# Shaping a minibinder against flagellar protein FliT

A glutamate sits near the middle of a mostly helical site on FliT, a flagellar protein from Paenibacillus, placing a negative charge between two stretches of largely nonpolar surface. That site is our target, and we begin with a minibinder of 73 residues. Nothing here is measured: every structure and every effect on binding comes from computational prediction.

Here is the target: MIEQEMTILSLLIELKHKTQQLLEIDIEEEQEIPRLNALQQEQEILSQRLAQFQPAPLNDQIRRVAAECQQLETLFNAKLINFQKVVKTNIDKIERMKQHKHAYQNQYLQAEGYFVDNRN

And here is the starting binder: SPEPSLLSVLRAIRIAAIVEGVPDTPESQARIVLENPEIREQLLAAAEAEAGEEPETEDERRAAEVVRRVREA

Folding the sequences together gives this model.
């Protein structure tokens, strides 16, 4: 394996490990956000270094590790999309419940207003 | 951000380019996106989430160019 191919492979293995660590983060935990951001910054640095070697050599070991990295990256992106859908659904449910409670409270307050009408 | 960033998806595209042995060009990247429905879905979702944000880095400009090419295809 030539020196350039060893460098590419080393970067891909490092990227794979960072992405695996990223997948282990509980993205629902706010205290985990700084670590998530730090790992993504490390992924960006590795990606920029890898871009300098493209087109990459047709090496089976490089292609196998790169395919693993691709699978992990798209899995993490899918996890984020799914999490955002859950968050949006929950926000919409909360907003609908607030609208219903607000409408109910207005109706109740209006009825009380009929009985406590402006004696002043 | 809970949604994938355009940079995160560009990273997946660049990795897929390594698998195929193609250059790091917007043309090859757009082709990779059109050939990979999951990456395409993620790219367009990230593009919608980041709509109205001005790209500031070379990679952010590259991601925007790939989005433009994918939408025009």
């Amino acid at each position: 394996m030539i020196e350039q191919e060893m460098t590419i492979l080393s970067l891909l293995i490092e990227l794979k490990h960072k992405t695996q660590q990223l997948l282990e983060i509980d993205i629902e935990e706010e205290q985990e956000i700084p670590r998530l951001n730090a790992l993504q910054q490390e992924q960006e640095i590795l990606s920029q270094r890898l871009a300098q070697f493209q087109p990459a050599p047709l090496n089976d070991q490089i292609r196998r590790v790169a395919a693993e990295c691709q699978q992990l990256e798209t899995l993490f992106n899918a996890k984020l999309i799914n999490f955002q859908k859950v968050v949006k659904t929950n926000i919409d449910k909360i907003e609908r419940m607030k609208q219903h409670k607000h409408a109910y409270q207005n109706q109740y307050l209006q009825a009380e207003g009929y009985f406590v009408d402006n004696r002043n | 951000s809970p949604e994938p960033s355009l940079l995160s998806v560009l990273r997946a595209i660049r990795i897929a380019a390594i698998v195929e042995g193609v250059p790091d060009t917007p043309e090859s990247q757009a082709r990779i996106v059109l050939e990979n429905p999951e990456i395409r879905e993620q790219l367009l979702a990230a593009a919608e989430a980041e709509a109205g944000e001005e790209p500031e880095t070379e990679d952010e400009r590259r991601a925007a160019e790939v989005v433009r090419r994918v939408r025009e295809a």

Our glutamate is target Glu73, and the binder's first helix lies across it. Each trial makes one mutation in the best design so far, which we call the parent.

## The polar rim

Trial 1 changes binder aspartate 24 to tryptophan, and predicted affinity is much lower. Asp24 sits in a loop and rests against target Gln54, as does the tryptophan. Elsewhere several contacts shift, with binder Ala16 leaving target Gln70 and binder Ile18 leaving target Leu12. A bulky ring that finds no new partner may be disturbing how the first helix sits, though the contacts hardly account for so large a drop. We keep Asp24.

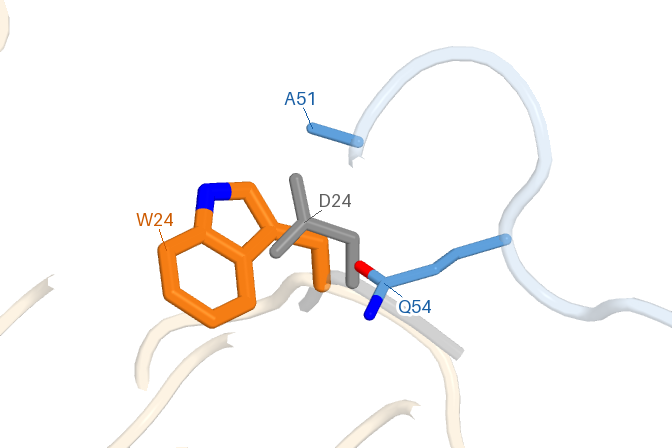
Binder aspartate 24 to tryptophan, with the old side chain in gray, the new one in orange, and target Ala51 and Gln54 in blue. Only one of the repeated predictions is pictured each time, with dashes for its possible hydrogen bonds; the description keeps to bonds found in a majority of the models.

Trial 2 takes binder aspartate 59 to serine, and predicted affinity is higher. In the fourth helix, Asp59 hydrogen bonds to target Gln48 but also lies close to target Glu44, putting two negative charges together. Serine is neutral and hydrogen bonds to Glu44 itself. The likely benefit is that a repulsive neighbor becomes a partner. Ser59 joins the parent.

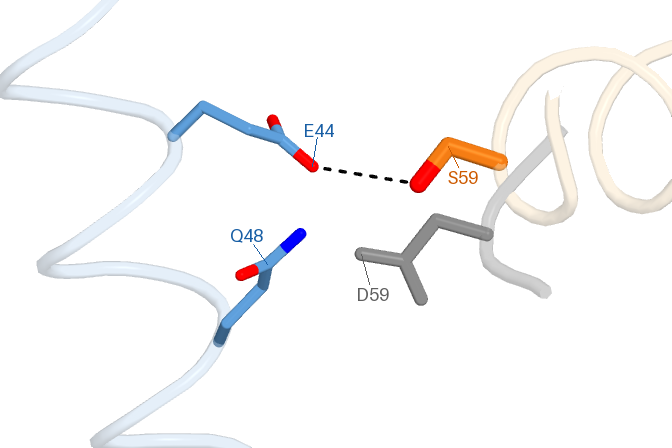
Binder aspartate 59 to serine, beside target Glu44 and Gln48.

## Along the first helix

In trial 3 we change binder alanine 12 to leucine, which gives lower predicted affinity. The alanine's methyl group lies directly against target Glu73. Leucine keeps that contact and reaches target Gln70 as well, so touching more of the target is no guarantee of improvement. Both neighbors are polar, and a larger nonpolar group may crowd them or screen them from water. Ala12 stays.

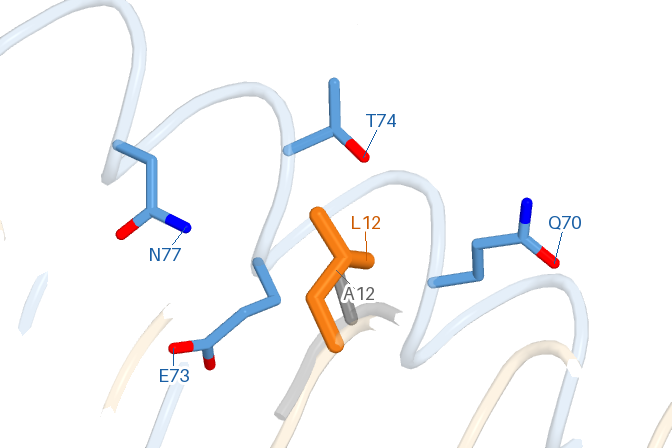
Binder alanine 12 to leucine, with target Gln70, Glu73, Thr74 and Asn77.

Trial 4, binder isoleucine 15 to leucine, comes out with higher predicted affinity. Both side chains nestle against the target's Leu15, Ala66, Cys69 and Gln70, so the local partners do not explain the difference. Leucine branches farther from the backbone and generally suits a helix better, which may let it settle more comfortably into this mostly nonpolar patch. The binder's first three residues also gain contacts with target Gln84, some distance away. We carry leucine forward alongside Ser59.

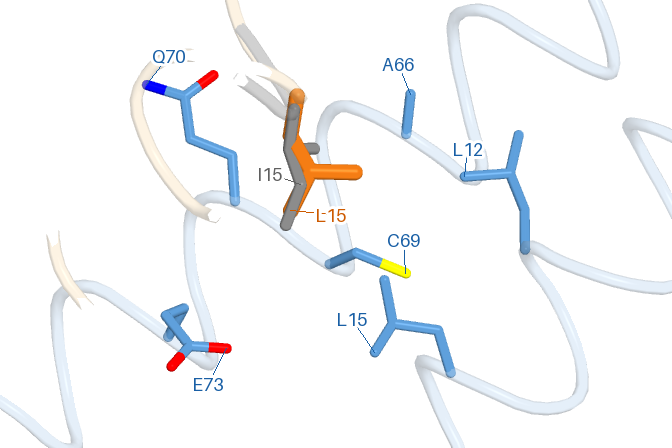
Binder isoleucine 15 to leucine, among target Leu15, Ala66, Cys69 and Gln70.

Trial 5 turns binder alanine 12 to proline, and predicted affinity is lower than the parent's. Proline adds target Gln70 to the existing contact with Glu73, while binder Ser8, a turn away, loses its hydrogen bond to that glutamate. Proline lacks the backbone hydrogen that would normally bond to the preceding turn, so a local distortion of the helix is plausible. We stay with alanine.

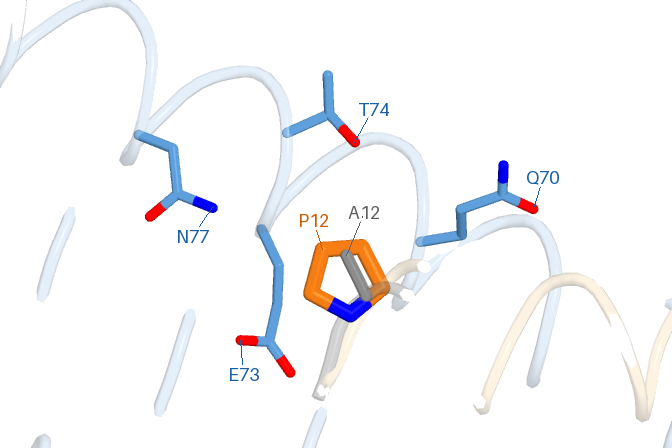
Binder alanine 12 to proline, near target Gln70, Glu73, Thr74 and Asn77.

With binder isoleucine 18 to histidine, trial 6 yields lower predicted affinity. Ile18 fits among target Leu50, Gln54, Ala56 and Ala66. Histidine exchanges that packing for a hydrogen bond to Gln54. In such nonpolar surroundings, the bond probably cannot repay the loss of a well-buried hydrocarbon side chain. Ile18 remains.

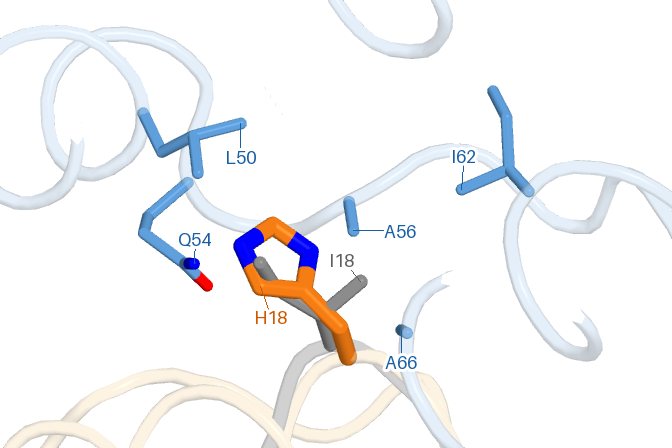
Binder isoleucine 18 to histidine, with target Leu50, Gln54, Ala56 and Ala66.

Trial 7 changes binder valine 19 to tyrosine, leaving predicted affinity about the same. Valine lies against target Ala66 and Ala67, whereas tyrosine leans on Arg63 and Ala67. The backbone hydrogen bond to target Arg63 is present with either. The ring seems to trade one contact for another of similar worth, and the parent keeps valine.

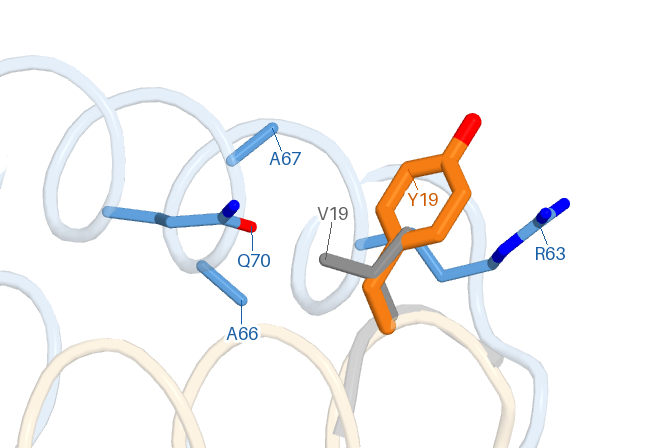
Binder valine 19 to tyrosine, alongside target Arg63, Ala66 and Ala67.

## The polar center

Trial 8 takes binder arginine 11 to asparagine, and predicted affinity is lower. From the first helix, Arg11 forms salt bridges with target Glu44 and Glu73, hydrogen bonds to Gln43 and lies along Ser47. Asparagine offers only a hydrogen bond to Ser47. Short and neutral, it cannot bridge the glutamates, which is the likeliest cause of the loss. We retain arginine.

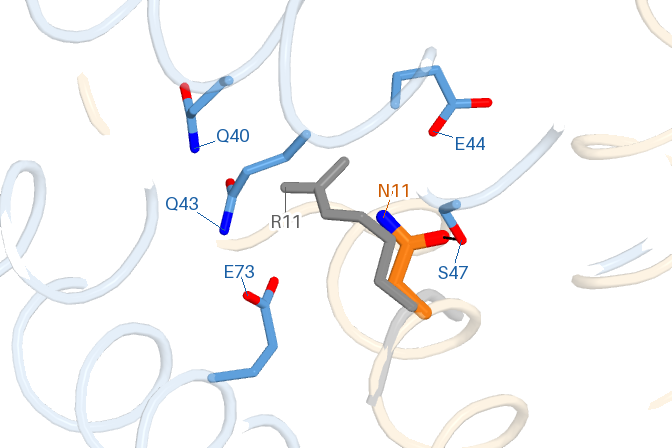
Binder arginine 11 to asparagine, among target Gln43, Glu44, Ser47 and Glu73.

For trial 9 the mutation is binder serine 8 to glutamate, and predicted affinity is far lower. The small hydroxyl of Ser8, early in the first helix, hydrogen bonds to target Glu73 and Asn77. Glutamate gives up both and bonds to target Gln40 instead. It also brings a negative charge into the neighborhood of Glu73, which may add to the cost. Ser8 stays.

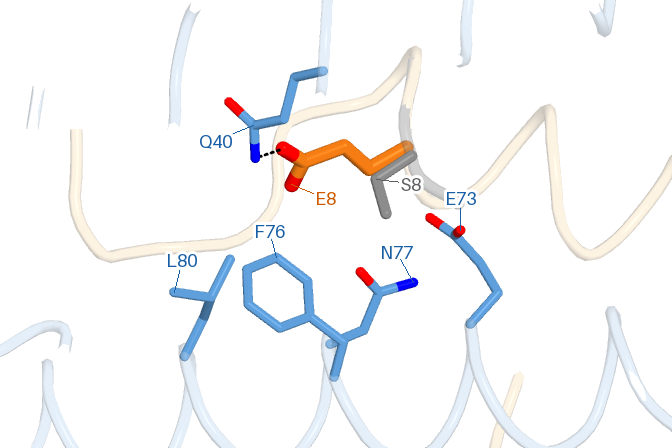
Binder serine 8 to glutamate, with target Gln40, Glu73 and Asn77.

Trial 10, binder arginine 11 to alanine, gives much lower predicted affinity. Alanine still touches target Glu73, but the salt bridges and the hydrogen bond to target Gln43 are gone. Both replacements at this position remove the charge and shorten the reach; asparagine may suffer less because it still makes a polar interaction. The parent keeps Arg11.

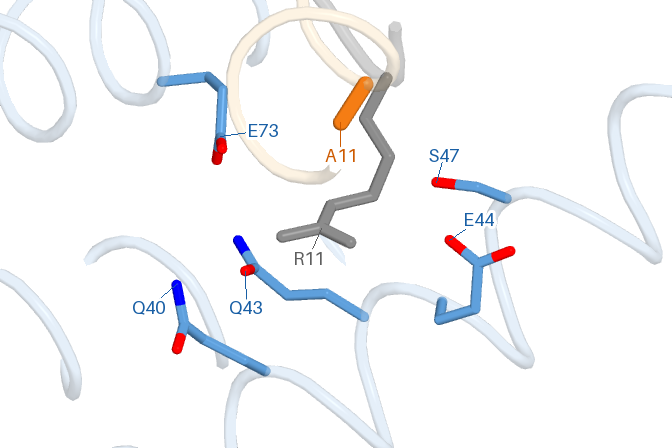
Binder arginine 11 to alanine, facing target Gln43, Glu44, Ser47 and Glu73.

In trial 11 we change binder alanine 12 to arginine, and predicted affinity comes out lower. You might expect a salt bridge with target Glu73, but none forms. The arginine loses alanine's contact with that residue and only grazes target Gln70 and Thr74. Leucine, proline and arginine differ greatly in chemistry, yet all fall short, suggesting that this spot suits a small, helix-friendly residue. Alanine remains.

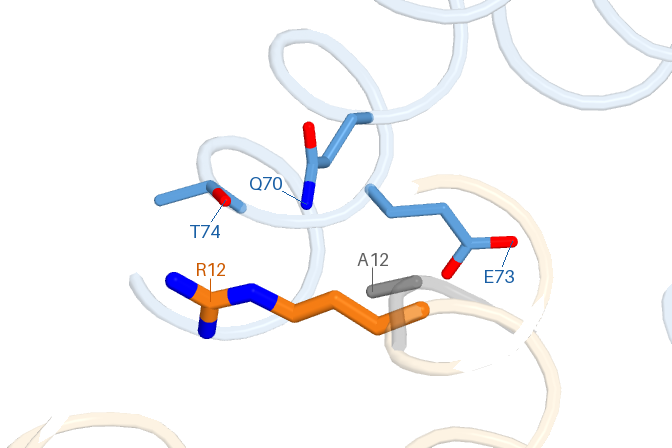
Binder alanine 12 to arginine, beside target Gln70, Glu73 and Thr74.

## The amino terminus and the third helix

Trial 12 changes binder proline 2 to isoleucine, with predicted affinity essentially unchanged. In the binder's opening loop, Pro2 rests on target Ile33, Leu80 and Phe83 and makes a backbone hydrogen bond to Gln84. Isoleucine preserves most of this, swapping Phe83 for target Ile27. That looks like an even exchange on a hydrophobic surface, and we keep proline.

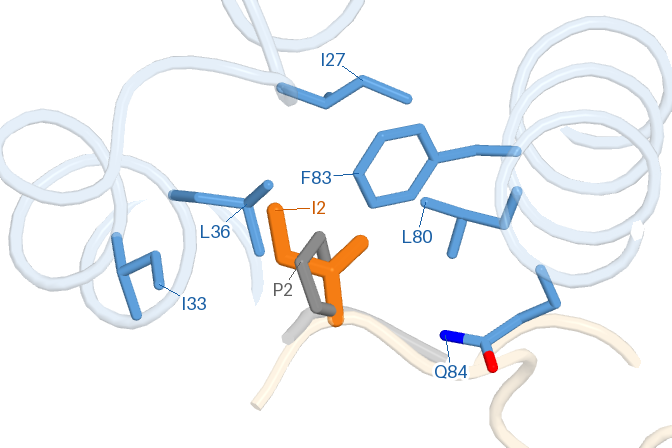
Binder proline 2 to isoleucine, with target Ile27, Ile33, Leu80, Phe83 and Gln84.

Trial 13 takes binder proline 2 to tyrosine, and predicted affinity is about level with the parent's. Tyrosine contacts target Ile27 and Leu80, letting go of Ile33, Phe83 and the backbone bond to Gln84. Its broad ring may compensate, or those contacts may contribute little so near the end of the chain. The mutation is not adopted.

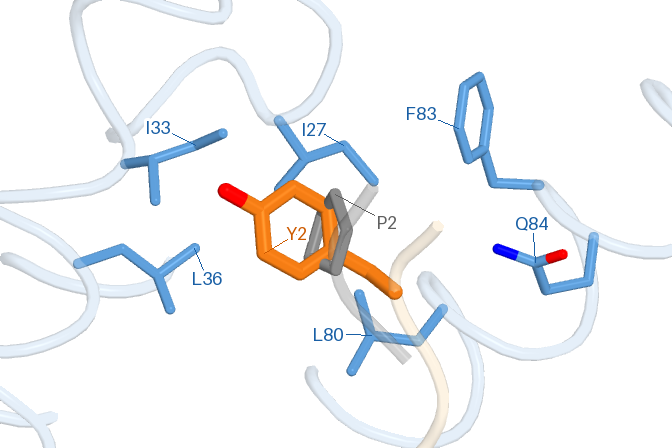
Binder proline 2 to tyrosine, near target Ile27, Ile33, Leu80 and Phe83.

Binder proline 2 to leucine, in trial 14, leaves predicted affinity much as it is. Leucine holds all of proline's partners and adds target Ile27, while binder Ala45 loses touch with target Ile81. Taken together, the variants suggest that this patch accepts several hydrophobic shapes without much preference. Pro2 stays.

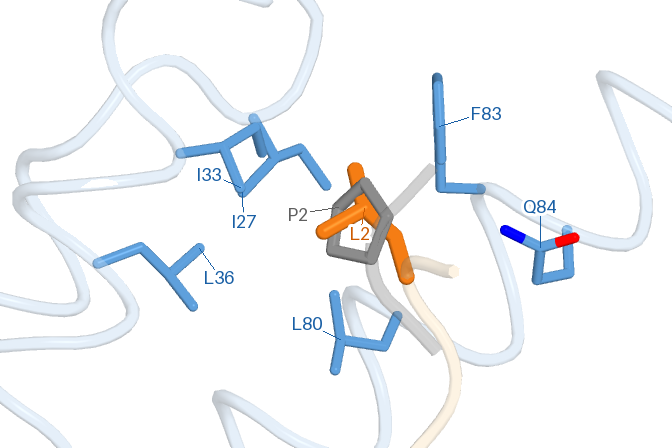
Binder proline 2 to leucine, among target Ile27, Ile33, Leu80, Phe83 and Gln84.

Trial 15 changes binder glutamate 38 to valine, and predicted affinity holds roughly steady. Glu38, in the third helix, lies against target Thr74, which the shorter valine scarcely reaches. The glutamate has no salt bridge with the target to lose, so this is probably a peripheral contact. The parent is unchanged.

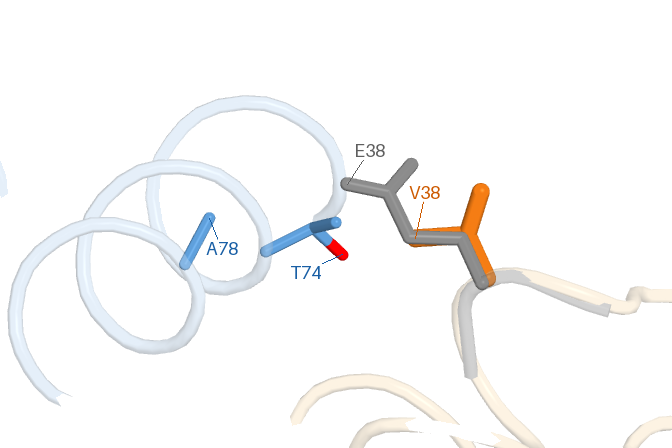
Binder glutamate 38 to valine, beside target Thr74 and Ala78.

In trial 16, binder glutamate 3 to methionine gives similar predicted affinity to the parent. Either side chain lies against target Gln84. Around it the loop adjusts: binder Pro4 picks up target Asn77 and Leu80, while binder Pro2 loses target Phe83 and its backbone bond to Gln84. These shifts may cancel out, and we keep Glu3.

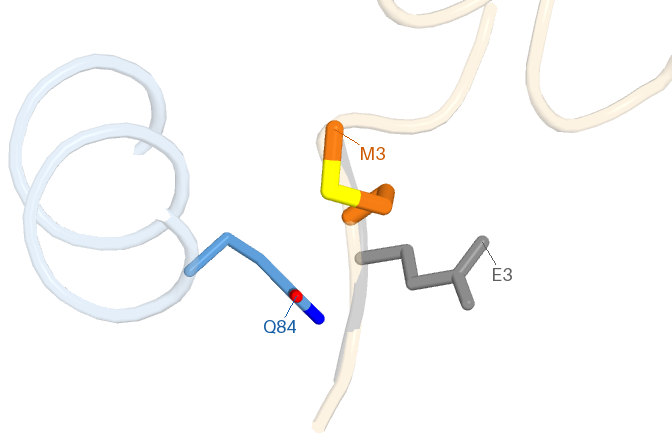
Binder glutamate 3 to methionine, next to target Gln84.

## The whole interface

The best design overall is the one from trial 4, carrying aspartate 59 to serine and isoleucine 15 to leucine. Its predicted affinity is much higher than that of the starting binder, and its interface is modelled with confidence.

Here is its sequence: SPEPSLLSVLRAIRLAAIVEGVPDTPESQARIVLENPEIREQLLAAAEAEAGEEPETESERRAAEVVRRVREA

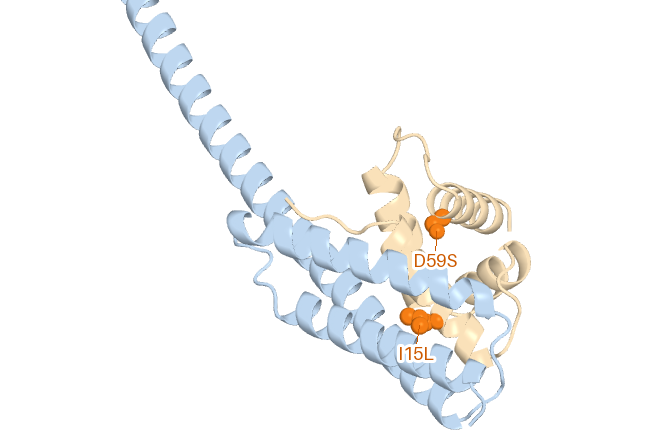
The final complex, with the target in pale blue, the binder in pale orange, and the side chains that differ from the start as orange spheres.

So what does FliT want from a binder? The predictions favor a helix that meets target Glu73 with a small hydrogen-bonding side chain at binder position 8, a long positive one at 11 that also reaches target Glu44, and a compact alanine at 12. Farther along, they favor aliphatic packing around target Ala66, with leucine at binder position 15 and isoleucine at 18. At position 59, facing target Glu44, they prefer neutral serine to aspartate.

Binder positions 2, 3, 19 and 38 tolerate the replacements tried, without a predicted gain. The things to avoid, by these predictions, are acidic side chains near the target's glutamates, loss of the arginine at 11, bulk or proline at 12, a polar ring at 18, and tryptophan in the loop at 24.